# Substitutions in a minibinder against a Phycisphaerae protein

The target was a dATP/dGTP diphosphohydrolase N-terminal domain-containing protein from a Phycisphaerae bacterium.

Target sequence, possibly a single domain: MRQIMYATKFPELKKEAEDFCRGYFNQFEENIKTWPNEDGYHHRIAAALNACSFLREIAKRSGNTSLEQEYARKMTLYQNRRHLLLKRKRW

Starting 86-residue minibinder: SEEEIRRLEREAARLEIEMLRIMRVVRRKVIRALDELEENEGLSEEERAAIYRRVAEEVREYHREFERKQRRFARVIARLREARAR

Here is the predicted structure of the unmutated complex.
């Protein structure tokens, strides 16, 4: 009941949160890919994970199980990238 | 210069941290509002809608602040790339 009410009755909040999170996610994904400073890599991956986590929570509260699972898969991808990054730094 | 590169790197890192802070604030505001409204069953639909619209406007304002920091970050990164190419 409560998750359906969020999705159907308060779409403005959902839209604003999703728009912000996507913009934020895109910024940090781009930072990971394109600029050469490696000192911030942990923070950039953490930022991307935080955005995916928030988008997952929004999907969950909207009752969108398919989208919730999609963001869970994206979180796994970023967790794996983080692991590989930490492994390289130890070398 | 090496000092200019280090200064630009510090500025870029500061801006990234500020953008991270904005996300934490936005997430906290949204989740707290959803949880509190679910706990308070005595609110009318009009009262609930007003609260949701207010929180959405706050998120919109934080999003504008985030976009300003994105633009500043992009300028710092461009200068950093130029400094490193010399």
């Amino acid at each position: 009941m409560r998750q359906i009410m969020y999705a159907t009755k308060f779409p403005e909040l959902k839209k604003e949160a999703e728009d912000f999170c996507r913009g934020y996610f895109n910024q940090f994904e781009e930072n990971i890919k394109t600029w050469p400073n490696e000192d911030g890599y942990h923070h950039r991956i953490a930022a991307a994970l935080n955005a995916c986590s928030f988008l997952r929570e929004i999907a969950k509260r909207s009752g969108n199980t398919s989208l919730e699972q999609e963001y869970a898969r994206k979180m796994t991808l970023y967790q794996n990238r983080r692991h590989l990054l930490l492994k390289r730094k130890r070398w | 210069s090496e000092e200019e590169i280090r200064r630009l790197e510090r500025e870029a890192a500061r801006l990234e941290i500020e953008m991270l802070r904005i996300m934490r604030v936005v997430r906290r505001k949204v989740i707290r509002a959803l949880d509190e409204l679910e706990e308070n069953e005595g609110l009318s639909e009009e009262e609930r809608a007003a609260i949701y619209r207010r929180v959405a406007e706050e998120v919109r304002e934080y999003h504008r602040e985030f976009e300003r920091k994105q633009r500043r970050f992009a300028r710092v990164i461009a200068r950093l790339r130029e400094a490193r190419a010399r």

All structures and binding outcomes here came from a structure prediction model, and none was measured experimentally.

## The site

The starting binder laid two helices against a largely helical surface. The target offered nonpolar and aromatic side chains, including Phe10, Leu13, Phe20, Tyr24, Phe28, Phe54 and the loop residue Trp35. Charges also took part: binder Glu16 paired with target Arg44, and binder Asp35 and Glu38 with target Arg61.

Each mutant was made from the best design so far and compared with it.

## Ile77Met

Ile77Met ranked higher than the start and was carried forward. Both side chains, on the binder's second helix, rested against target Trp35. The pose shifted, bringing binder Val26 onto target Tyr24 and taking binder Glu16 and Met19 off target Phe28. Flexible, unbranched methionine may have fitted the indole ring more easily.

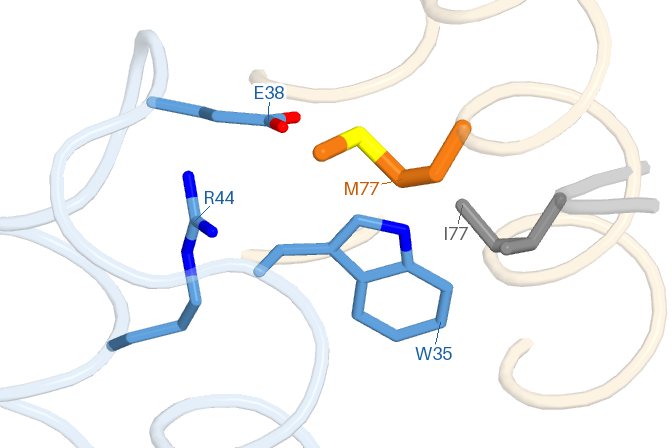
Ile77Met near target Trp35, Glu38 and Arg44, with the old side chain gray, the new one orange and target residues blue. Dashes in these pictures mark polar contacts in a single prediction; the text goes by what most predictions agree on, which may be fewer bonds.

## Ala56Ile

Ala56Ile was computed to be favorable and was kept. Alanine, on the second helix, had only grazed target Leu13 and Glu16, whereas isoleucine packed against both and reached target Ala17. The larger nonpolar side chain probably filled spare room between the helices.

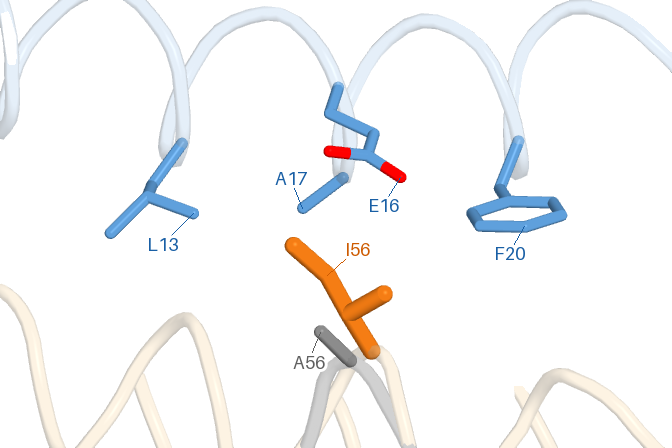
Ala56Ile with target Leu13, Glu16, Ala17 and Phe20.

## Leu20Ile + Arg24Val + Arg27Leu + Ile56Thr

The mutant Leu20Ile + Arg24Val + Arg27Leu + Ile56Thr ranked far lower and was dropped. It could not be placed reliably on the target, so its contacts were unknown. Leucine could not preserve the salt bridge from binder Arg27 to target Glu57, and threonine made position 56 smaller and more polar, but no single substitution could be blamed.

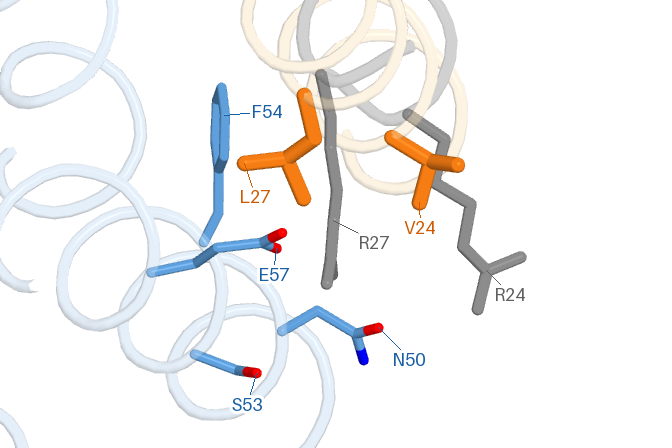
Arg27Leu and Arg24Val, overlaid on the earlier pose, with target Asn50, Ser53, Phe54 and Glu57.

## Arg53Met + Gln70Leu + Met77Lys + Arg84Glu

Together, Arg53Met + Gln70Leu + Met77Lys + Arg84Glu were computed to be strongly unfavorable and were discarded. On the second helix, position 70 lost its hydrogen bond to target Asn31, and the charge reversal at 84 removed a salt bridge to target Asp39. In the shifted pose, binder Lys77 hydrogen-bonded to target Asn31 instead, apparently too little compensation.

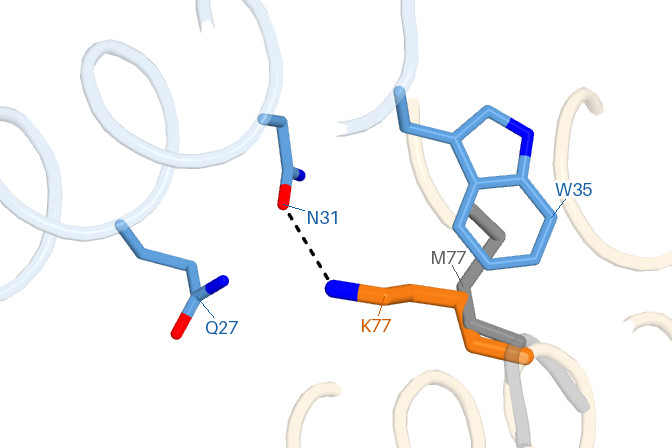
Met77Lys with target Gln27, Asn31 and Trp35, the old binder superimposed on the new pose.

## Glu45Pro + His63Ala + Phe66Asp + Gln70Asn

Glu45Pro + His63Ala + Phe66Asp + Gln70Asn ranked much lower and was set aside. Binder Phe66 had covered target Tyr24, Gln27 and Phe28, but aspartate reached only the tyrosine, to which it hydrogen-bonded. The shorter amide at 70 lost its hydrogen bond to target Asn31. Putting a charge against an aromatic patch was plausibly costly, though it was not tested alone.

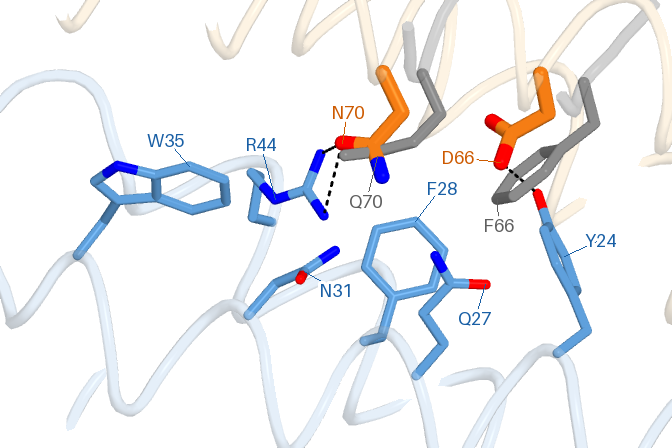
Phe66Asp and Gln70Asn beside target Tyr24, Gln27, Phe28 and Asn31.

## Arg81Lys

Arg81Lys left the ranking essentially unchanged and was not adopted. Late in the second helix, arginine had formed a salt bridge with target Glu38 and a hydrogen bond to the backbone of target Thr34. Lysine made no lasting contact, which suggested that these peripheral interactions added little.

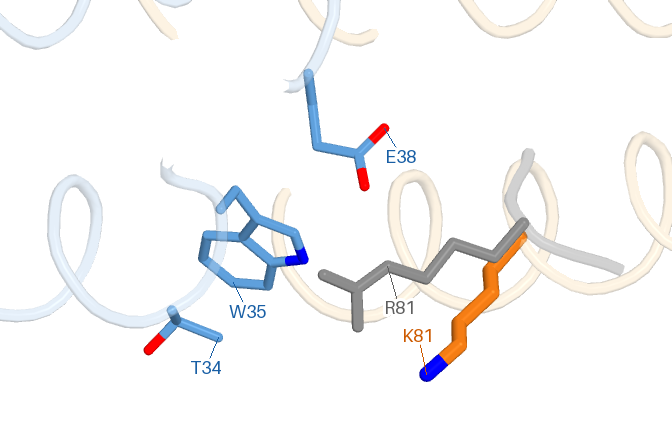
Arg81Lys near target Thr34, Trp35 and Glu38.

## Glu16Tyr + Arg24Thr + His63Lys + Met77Lys

With Glu16Tyr + Arg24Thr + His63Lys + Met77Lys, the design ranked far lower and was not kept. No dependable pose emerged to explain why. The substitutions removed the acidic partner of target Arg44 and put positive charges where the binder had met target Phe20 and Trp35, any of which might have mattered.

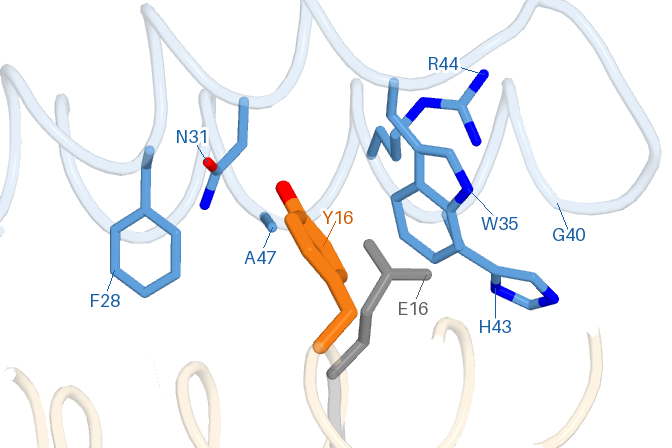
Glu16Tyr with nearby target residues, including Phe28, Asn31, His43 and Arg44.

## Glu9Ser + Glu45Met + Arg48Phe + Met77Leu

Glu9Ser + Glu45Met + Arg48Phe + Met77Leu was computed to be highly unfavorable and was dropped. Locally, little looked harmful: serine replaced a like-charge approach to target Asp39 with a hydrogen bond, while binder Phe48 and Leu77 still met target Phe10 and Trp35, respectively. The cost may have come from a shift in pose, which separated binder Arg27 from its salt-bridge partner, target Glu57, and binder Val30 from target Cys21.

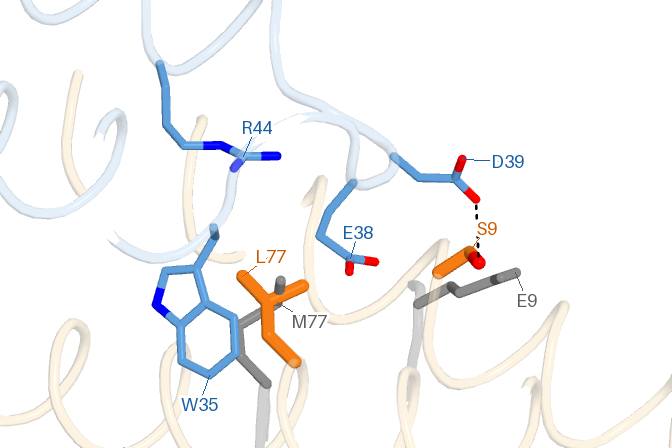
Met77Leu and Glu9Ser with target Trp35, Glu38, Asp39 and Arg44.

## Arg24Leu

Arg24Leu ranked about level with the best design so far, so arginine stayed. Either side chain on this part of the first helix merely brushed target Asn50, probably too lightly for its chemistry to matter.

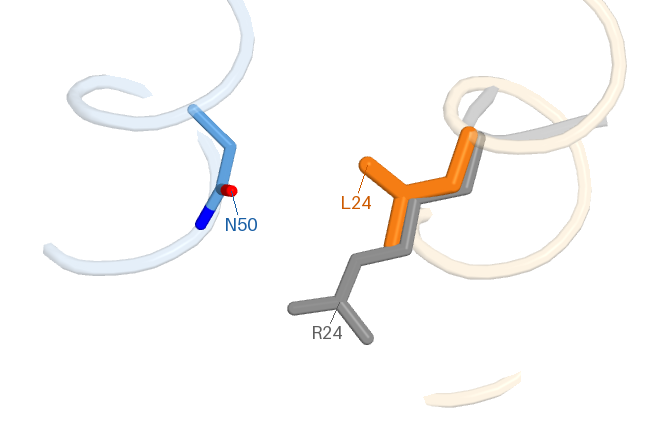
Arg24Leu next to target Asn50.

## His63Ala

His63Ala ranked lower, and histidine was retained. Alanine still touched target Phe20 from the second helix, but presumably offered it less surface than the imidazole ring had. Elsewhere, binder Tyr52 lost contact with target Ala17.

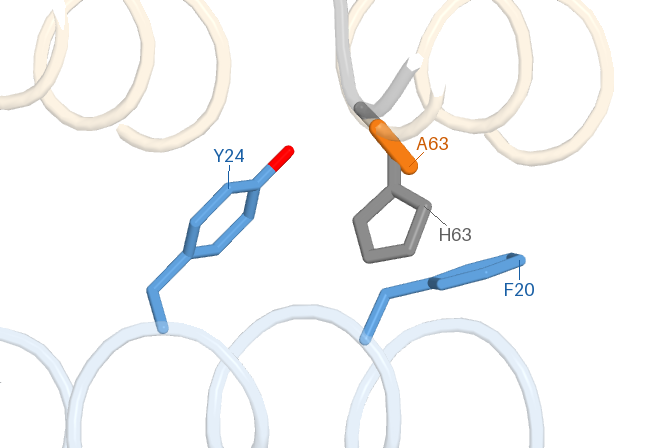
His63Ala with target Phe20 and Tyr24.

## Glu16Pro

The substitution Glu16Pro was computed to be unfavorable and was discarded. Proline lay against target His43 and Arg44 but could not reproduce glutamate's salt bridge to that arginine. Lacking a backbone amide hydrogen, it may also have strained the binder's first helix.

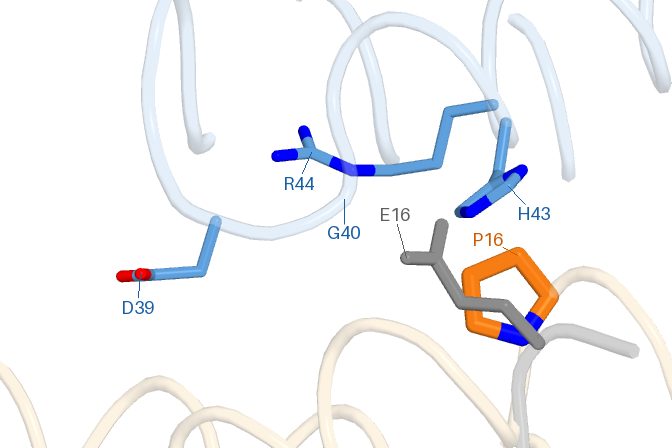
Glu16Pro near target Asp39, Gly40, His43 and Arg44.

## Met23Asn + Leu34Ile + Ser44Gly + Val59Ala

Met23Asn + Leu34Ile + Ser44Gly + Val59Ala ranked far lower and went no further. Binder Met23 had spanned target Tyr24, Asn50 and Ala51, while asparagine kept only the tyrosine in a shifted pose. Binder residue 34 moved from target Arg61 to Tyr6, and position 59 presented a smaller group to target Phe20. Reduced nonpolar packing was a likely cause, although the individual effects were not separable.

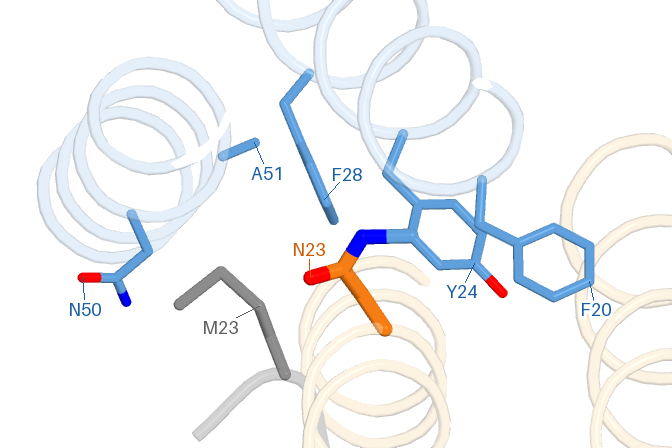
Met23Asn among target Phe20, Tyr24, Phe28, Asn50 and Ala51.

## Glu9Tyr + Asp35Phe + Glu46Tyr + Ala74Phe

The combination Glu9Tyr + Asp35Phe + Glu46Tyr + Ala74Phe was computed to be very unfavorable and was dropped. Binder Tyr9 gained a hydrogen bond to target Glu38, but position 35 traded its salt bridge with target Arg61 for simple packing. Position 74 moved from target Trp35 to Gln27 as the pose shifted. The added rings may have disturbed the overall fit.

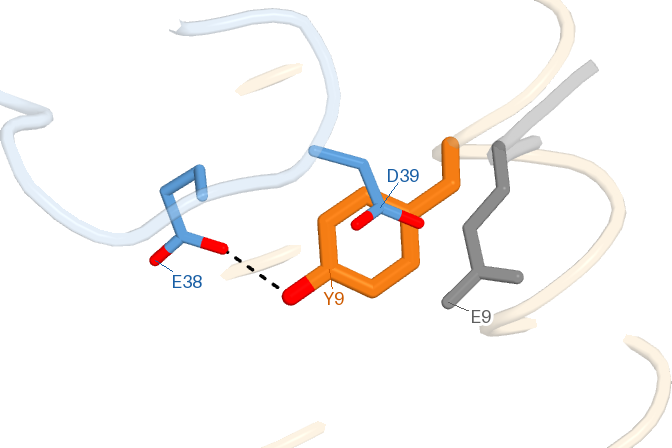
Glu9Tyr beside target Glu38 and Asp39.

## Glu16Gln + Leu20Ile + Arg27Phe + Arg84Lys

Glu16Gln + Leu20Ile + Arg27Phe + Arg84Lys ranked higher, and all four substitutions were carried forward. On the first helix, Arg27 had touched target Phe54 and paired with target Glu57. Phenylalanine instead nestled among target Cys21, Ala51, Phe54 and Leu55. Binder Ile20 met target Phe28 and Ala47, and binder Gln16 lay against target Asn31 and Arg44.

Salt bridges disappeared at positions 16, 27 and 84, so better nonpolar packing seemingly outweighed them. Binder Phe27 offered an appealing explanation, but no mutant isolated it.

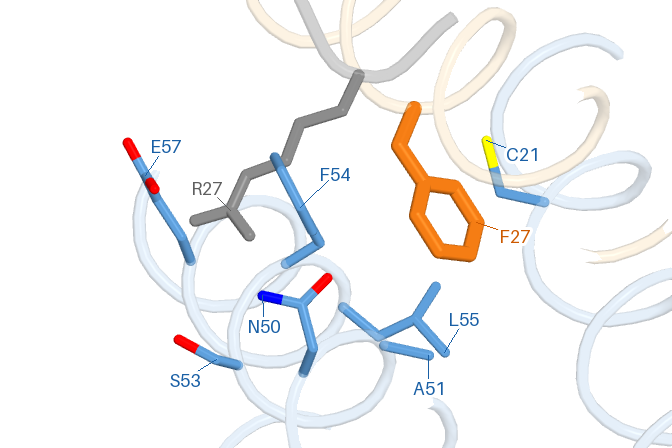
Arg27Phe with target residues including Cys21, Ala51, Phe54, Leu55 and Glu57.

## His63Phe

His63Phe ranked far lower and was not kept. Histidine by now contacted target Phe20 and Tyr24 and hydrogen-bonded to the latter. Phenylalanine touched both too, but could hydrogen-bond only through the backbone. Given the earlier alanine result, the position seemed to prefer a compact, polar ring, although the contacts hardly explained so large a drop.

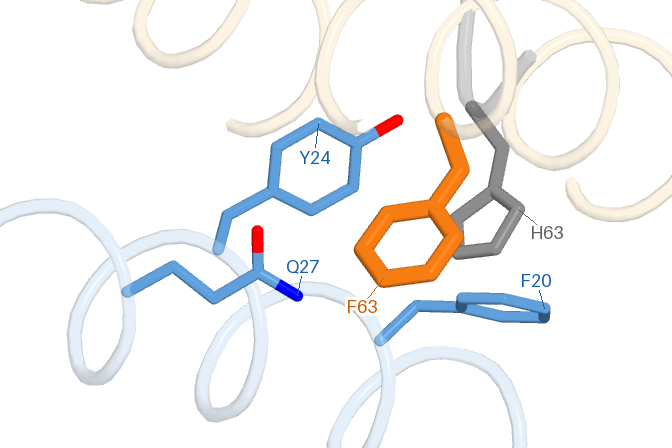
His63Phe near target Phe20, Tyr24 and Gln27.

## Ile20Arg

Ile20Arg was computed to be roughly neutral, and isoleucine remained. Arginine gave up target Phe28 but kept target Ala47, adding contact with neighboring Ala46 and a hydrogen bond to Asn50. Its long chain and polar tip may have repaid the lost packing.

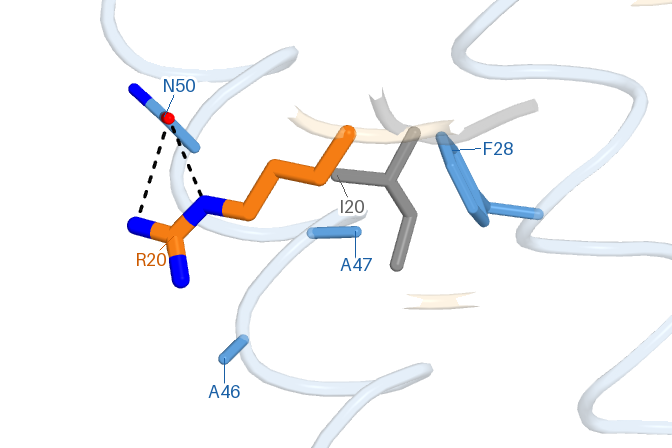
Ile20Arg with target Phe28, Ala46, Ala47 and Asn50.

## Val30Leu

Val30Leu ranked much lower and was discarded. Valine on the first helix already contacted target Ala17, Cys21 and Ile58, and leucine kept these while adding target Glu18. The contacts did not explain the loss, though a snug space may have suited the smaller side chain.

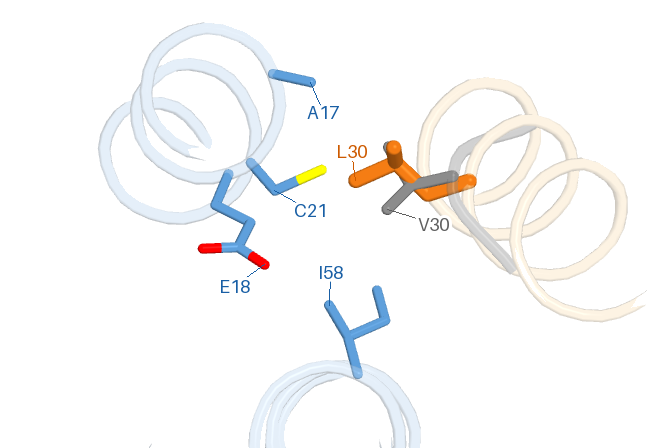
Val30Leu among target Ala17, Glu18, Cys21 and Ile58.

## The final design

The overall best carried Glu16Gln + Leu20Ile + Arg27Phe + Ala56Ile + Met at position 77 (Ile77Met) + Arg84Lys. It ranked far higher than the start, and its interface was predicted with confidence.

Final sequence: SEEEIRRLEREAARLQIEMIRIMRVVFRKVIRALDELEENEGLSEEERAAIYRRVIEEVREYHREFERKQRRFARVMARLREAKAR

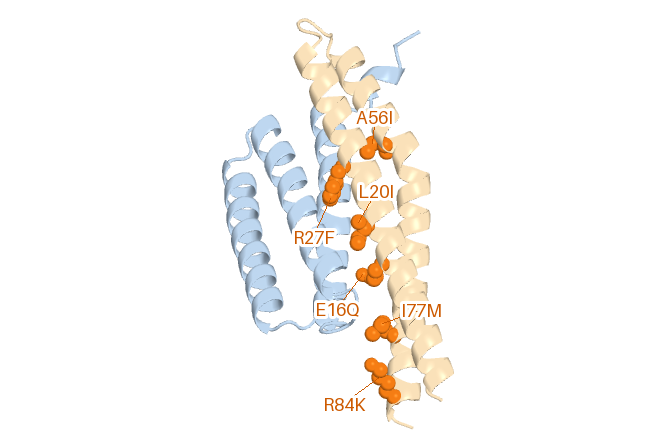
The whole final complex, with the target pale blue, the binder pale orange and side chains that differ from the start as orange spheres.

## What this target wants from a binder

The predictions favored a closely fitted, mostly nonpolar face across both binder helices. The clearest evidence, from single substitutions, supported isoleucine at 56 near target Glu16 and Ala17, methionine at 77 against target Trp35, histidine at 63 by target Phe20 and Tyr24, and valine at 30 against target Cys21 and Ile58.

Combined mutants gave less direct support for phenylalanine at 27 in the pocket beside target Phe54, for Met23 and Phe66 around target Tyr24, and for polar links from binder Gln70 to target Asn31 and from binder Asp35 to target Arg61. Binder positions 20, 24 and 81 tolerated the single substitutions tried.

The predictions disfavored proline at 16, the larger leucine at 30, and either alanine or phenylalanine at 63. More tentatively, they argued against charged or small polar residues at 23, 56, 66 and 77, and against aromatic bulk added without a pocket to receive it.